Scientist: The target is the dirigent protein from Selaginella moellendorffii.

Target sequence: MEVLQAAVLGLSIFLLAQWGYAAPSRMQFYMHDNFNLSPRTVLRVAGSANSTAAFGAVMVIDDLLTEGPSPASQPVGRAQGTYMISALDGSSLLLTFTAVFSRGSENGSTISFHGADRFLLAEREIAVIGGTGKFRMARGFAVLNTTSNTNRATIVGFDVTLQV

Starting binder sequence: SNDELNEIVEKFLRVMKHILAASGDDDDLDEEEIMKQLKKMYENFMKMYRERNGPVDFEFDFSELDD

The structures and outcomes we discuss all come from computation, not measurement.

Do three binder edits, I to D at position 8, H to Q at position 18 and M to F at position 48, reduce predicted affinity?

Colleague: No, predicted affinity increases. In helix 1, Q18 keeps the histidine's hydrogen bonds to target Y83 and T154 and adds one to D33, plausibly because an amide both donates and accepts. D8 only grazes target L120, where the isoleucine rests. In helix 2, the F48 ring reaches target L88 as well as D89. No edit can be credited alone, and all three enter the parent sequence.

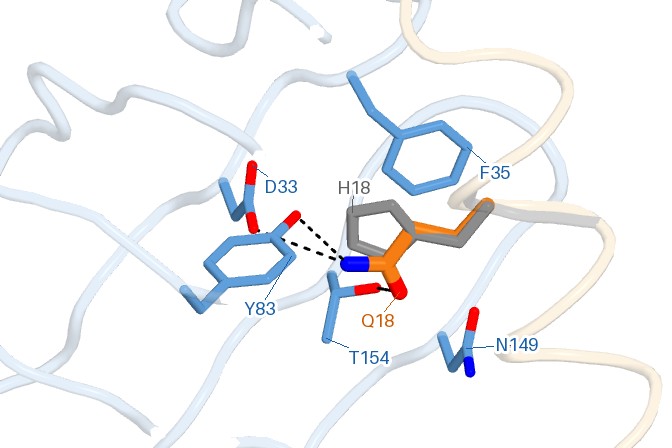
H to Q at position 18 near target D33, F35, Y83 and T154, with the old side chain gray, the new one orange and target residues blue. Dashes in these pictures mark polar contacts in a single prediction; only those that persist from model to model count as bonds in the text.

Scientist: Is binding predicted to be better with Q to K at position 37?

Colleague: No, about the same. This helix 2 residue trades contact with target N50 for contact with A49, including a hydrogen bond to its backbone. That looks like an even exchange, and the parent sequence keeps Q37.

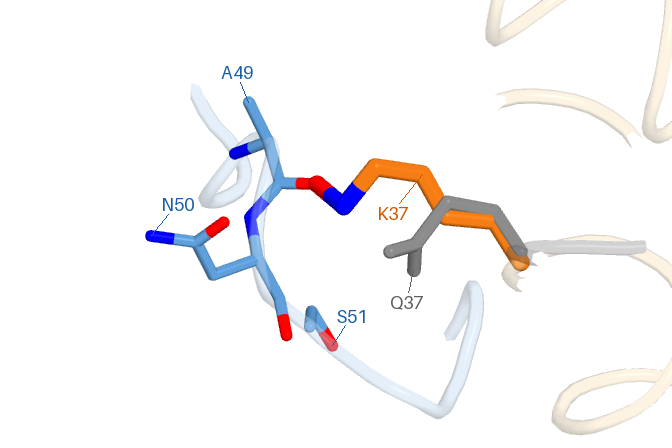
Q to K at position 37 beside target A49, N50 and S51.

Scientist: What's the predicted effect of V to I at position 15, M to K at position 16 and A to P at position 21?

Colleague: Strongly negative, with no reliable placement of the binder. In the parent sequence, these helix 1 residues meet target F119, A54, and F35 and N36, respectively. Proline could distort the helix end, and lysine brings charge to a nonpolar contact, but the causes can't be separated. None is kept.

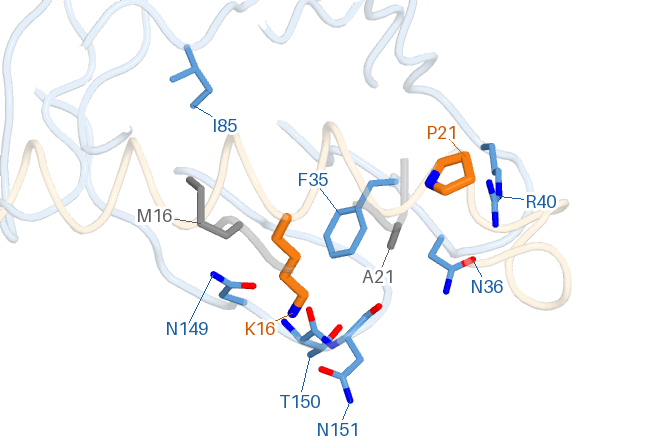
M to K at position 16 and A to P at position 21, laid onto the parent sequence's pose, with target F35, N36, I85 and N151.

Scientist: Might the variant with K to Y at position 17 be expected to bind more poorly?

Colleague: No, binding should be similar. The tyrosine, in helix 1, lies against target N151 without the lysine's hydrogen bond. Binder Q18 also swaps its bonds to target D33 and Y83 for N149 and the T150 backbone. Gains and losses may cancel, and the parent sequence stands.

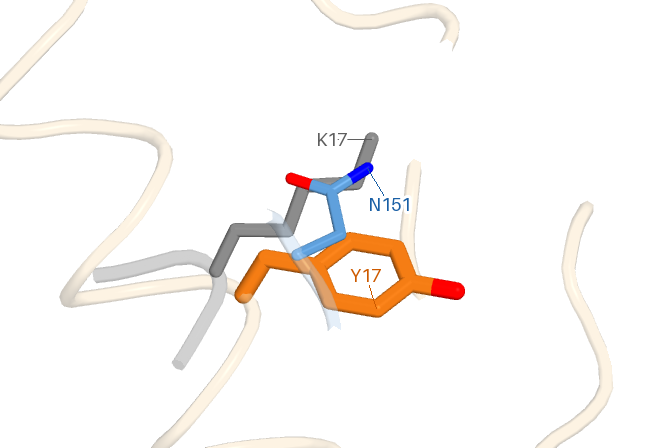
K to Y at position 17 beside target N151.

Scientist: Do K to A at position 40 and N to H at position 44 do anything to predicted binding?

Colleague: Not really, they're neutral. In helix 2, alanine still touches target T52, while histidine preserves the hydrogen bond to the target's L88 backbone and adds contact with A53. The existing contacts survive, and neither edit is adopted.

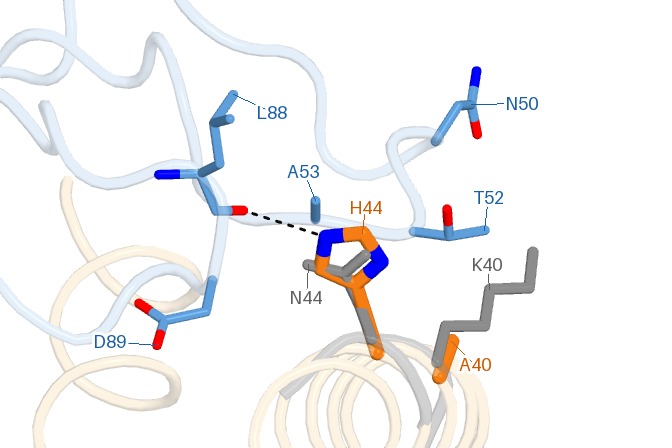
K to A at position 40 and N to H at position 44 near target T52, A53 and L88.

Scientist: Does F to L at position 45 lower predicted affinity?

Colleague: Yes, it seems to fall. The phenylalanine in helix 2 spans target S91 and L120, whereas leucine meets only D89. The smaller side chain probably fills this space less well, so F45 stays.

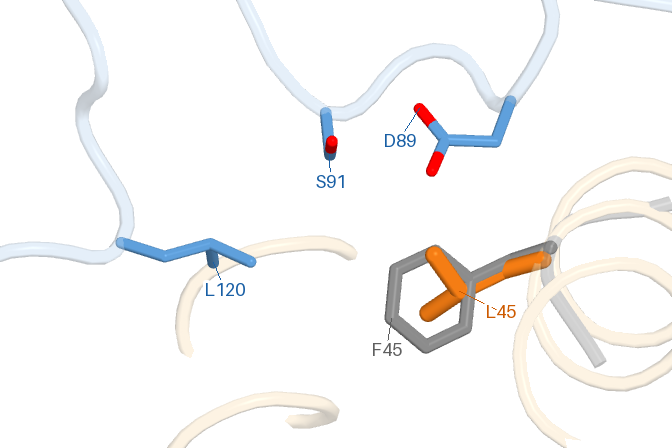
F to L at position 45 with target D89, S91 and L120.

Scientist: Is modelled binding better with F to V at position 12 and M to S at position 16?

Colleague: Yes, better. Both helix 1 side chains shrink: V12 retains target S91 but loses G90, and S16 just brushes target A54. Elsewhere, binder D8 settles against target L120, binder I19 gains target A57, and binder M41 gains target A53, though binder F45 leaves L120. Less bulk may let the binder seat more closely. The pair joins the parent sequence.

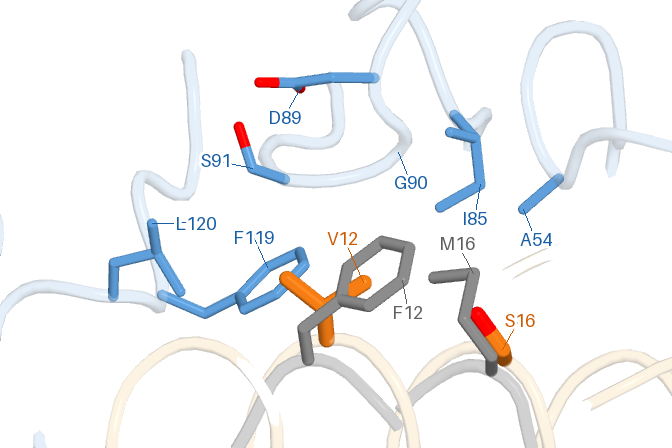
F to V at position 12 and M to S at position 16 near target A54, G90 and S91.

Scientist: What's the predicted effect of V to I at position 15 alone?

Colleague: Negative. Either helix 1 side chain rests against target F119, so the contacts don't explain it. Perhaps the extra methylene crowds a snug fit. V15 remains.

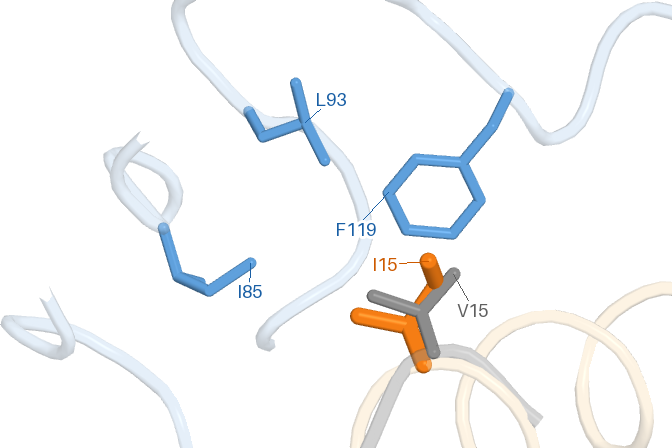
V to I at position 15 with target I85, L93 and F119.

Scientist: Might K to Y at position 17 be expected to bind more poorly in the current parent sequence?

Colleague: No, it should bind better. The ring now lies against target F35 as well as N151, binder Q18 keeps its partners, and binder I19 gains target M59. Aromatic contact may outweigh the hydrogen bonds to N151 lost from binder positions 17 and 67. The same edit is neutral before positions 12 and 16 shrink, so its value appears to depend on its neighbors. Y17 is carried forward.

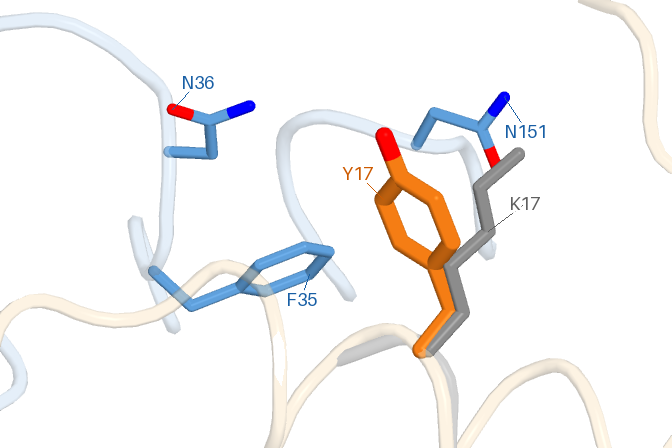
K to Y at position 17 with target F35, N36 and N151.

Scientist: Does S to I at position 23 do anything to predicted binding?

Colleague: Yes, it weakens it greatly, leaving no trustworthy pose. In the loop after helix 1, the serine hydrogen-bonds to target R40 and pairs backbone to backbone with R44. Isoleucine lacks the hydroxyl, and its branched bulk may disrupt that pairing. S23 stays.

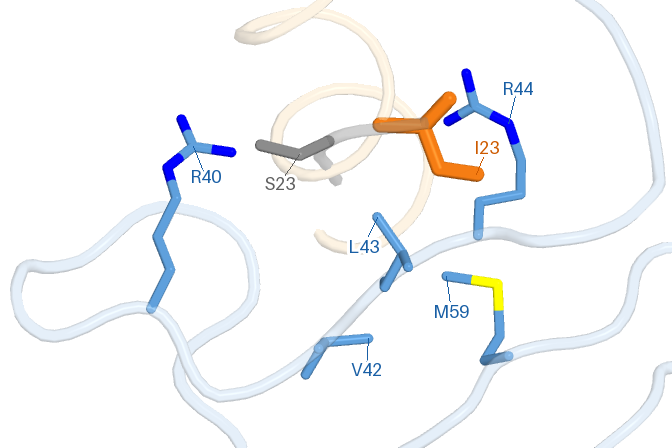
S to I at position 23, laid onto the parent sequence's pose, with target R40, V42 and R44.

Scientist: Do Q to E at position 18, A to E at position 22 and M to I at position 41 reduce predicted affinity?

Colleague: Yes, it seems to drop sharply, and the binder's placement becomes uncertain. Glutamate at 18 would put a negative charge beside target D33 and remove a hydrogen-bond donor. That is a plausible cause, but loop residue A22, whose backbone bonds to target R44, and helix 2 residue M41, against target A53 and A54, change too. All three edits are dropped.

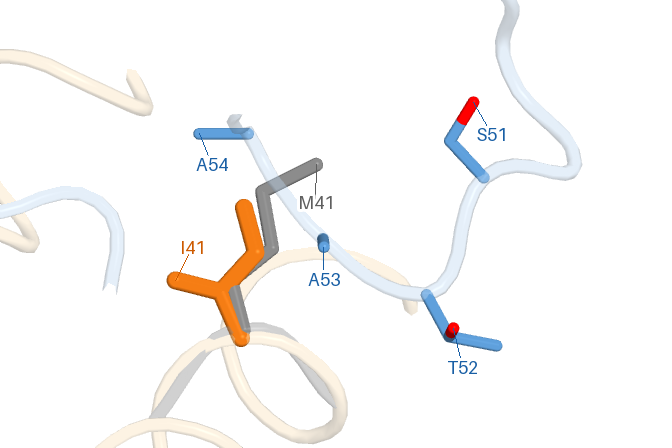
M to I at position 41, laid onto the parent sequence's pose, with target T52, A53 and A54.

Scientist: Is predicted binding better with D to Y at position 8?

Colleague: No, worse. Tyrosine meets target L120 just as aspartate does, but farther along helix 1, Y17 loses target F35, and Q18 trades target D33 and Y83 for N149 and the T150 backbone. The larger ring may shift the helix. D8 remains.

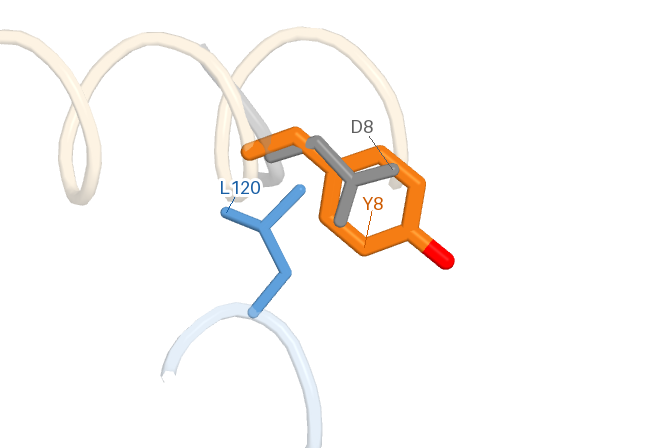
D to Y at position 8 beside target L120.

Scientist: What's the predicted effect of R to A at position 14, L to M at position 29 and R to F at position 52?

Colleague: Strongly negative. In helix 1, alanine hardly reaches target N149, where the arginine rests. Loop residue 29 loses target A49, and helix 2 residue 52 loses its salt bridge to target D89. The binder's tail also gives up some contact with target T150 and N151. The losses may add up, and the parent sequence is unchanged.

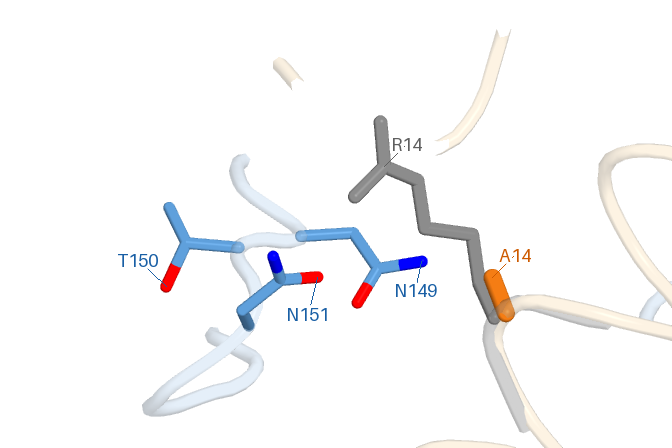
R to A at position 14 with target N149, T150 and N151.

Scientist: Might the variant with R to M at position 14 and D to E at position 26 be expected to bind more poorly?

Colleague: Yes, poorer binding is expected. Methionine meets target T150 and N151 instead of N149, and the loop glutamate only skims target R40, which the aspartate doesn't reach. Again binder Y17 loses target F35, and binder Q18 leaves target D33 and Y83, which may be the cost. Neither edit is kept.

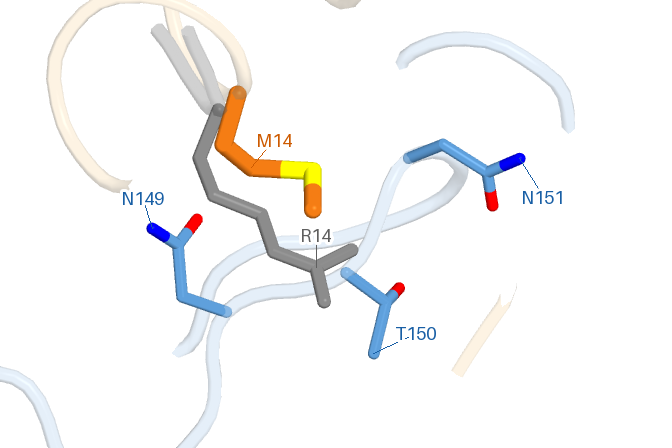
R to M at position 14 with target N149, T150 and N151.

Scientist: Does R to E at position 52 do anything to predicted binding?

Colleague: Not really. The salt bridge to target D89 disappears and glutamate finds no lasting partner, so that bridge seems dispensable, perhaps because water competes for it. The parent sequence retains R52.

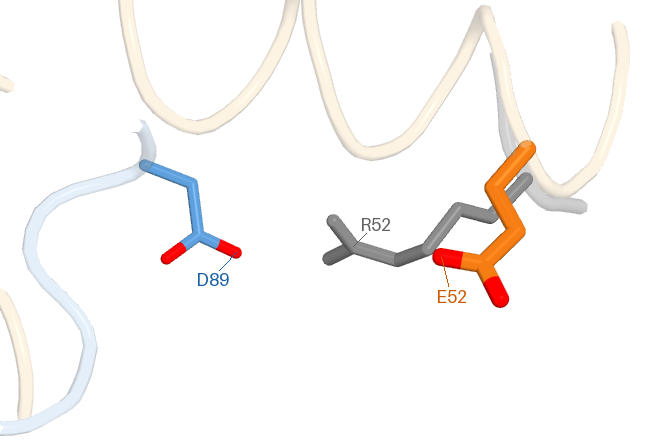
R to E at position 52 with target D89.

Scientist: Does R to P at position 14 reduce predicted affinity?

Colleague: Yes, it seems to decrease. Proline scarcely contacts target N149, and binder tail residues L65 and D67 lose hydrogen bonds to target N151. Proline can strain a helix, but every variant replacing R14 fares worse, suggesting the arginine itself helps. It stays.

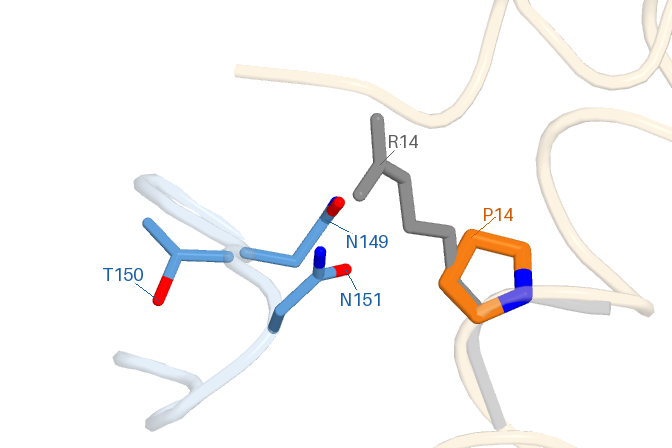
R to P at position 14 with target N149, T150 and N151.

Scientist: Is modelled binding better with V to N at position 12, A to I at position 22 and M to Y at position 41?

Colleague: No, worse. Isoleucine adds contact with target F35, V42, L43, R44 and M59, and tyrosine adds target T52. However, asparagine sits only loosely near target S91 and F119, binder I19 loses target A57, and binder S23 loses its bond to target R40. The added bulk may displace useful contacts, though no single edit can be blamed. None is adopted.

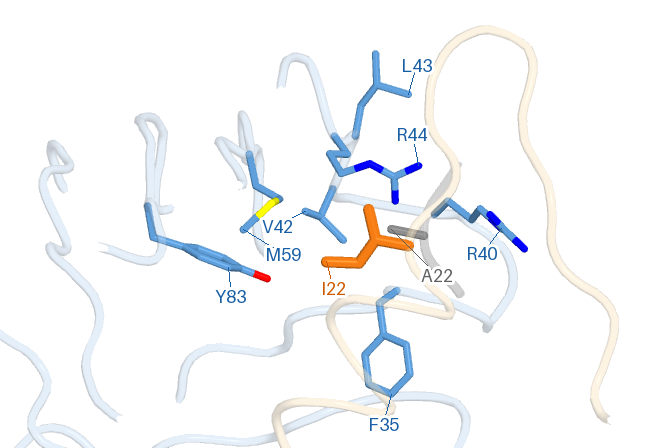
A to I at position 22 with target F35, V42, L43, R44 and M59.

Scientist: What's the predicted effect of S to N at position 23, F to N at position 48 and R to K at position 52?

Colleague: Negative. N23 still bonds to the target's R44 backbone but loses R40, N48 keeps target D89 but loses L88, and K52 forms no salt bridge. Since that bridge seems dispensable, the asparagines are likelier causes. The parent sequence stands.

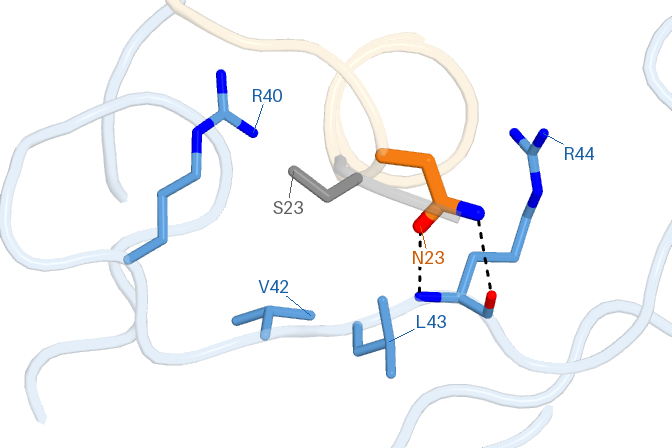
S to N at position 23 with target R40, V42, L43 and R44.

Scientist: Which design is best overall?

Colleague: The one carrying D8, V12, S16, Y17, Q18 and F48. It is predicted to bind far better than the start, with a confidently modelled interface.

Final binder sequence: SNDELNEDVEKVLRVSYQILAASGDDDDLDEEEIMKQLKKMYENFMKFYRERNGPVDFEFDFSELDD

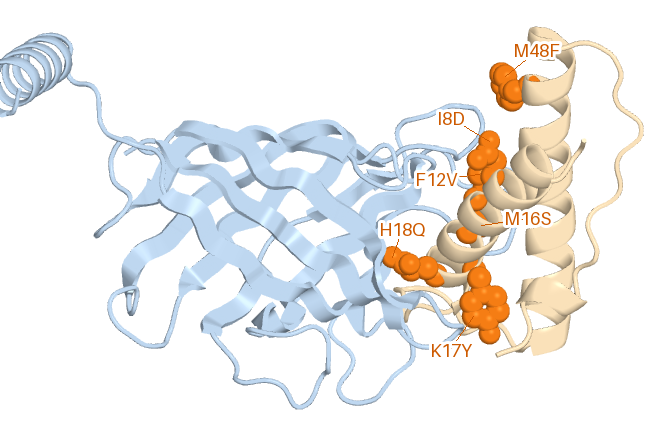
The final complex, with the target pale blue, the binder pale orange and side chains that differ from the start as orange spheres.

Scientist: So what does this target want from a binder?

Colleague: The predictions favor an interface centered on helix 1 and the following loop. They favor a neutral amide at binder position 18 for target D33, Y83 and T154, an aromatic ring at 17 against target F35 and N151, and arginine at 14 beside target N149. Valine suits position 15 against target F119, while binder I19, never varied, supplies nonpolar contact with target A57, M59 and I85. Smaller side chains at 12 and 16 are favored as a pair, and serine at 23 engages target R40 and R44. In helix 2, phenylalanine is favored at 45 and probably 48, near target L88, D89 and S91, while 37, 40, 44 and 52 tolerate the conservative or isolated changes described as neutral.

The predictions argue against tyrosine at 8, proline at 14, extra bulk at 15 or 23, and leucine at 45. Less certainly, since these come with other edits, they discourage negative charge at 18, proline at 21 and larger residues at 22.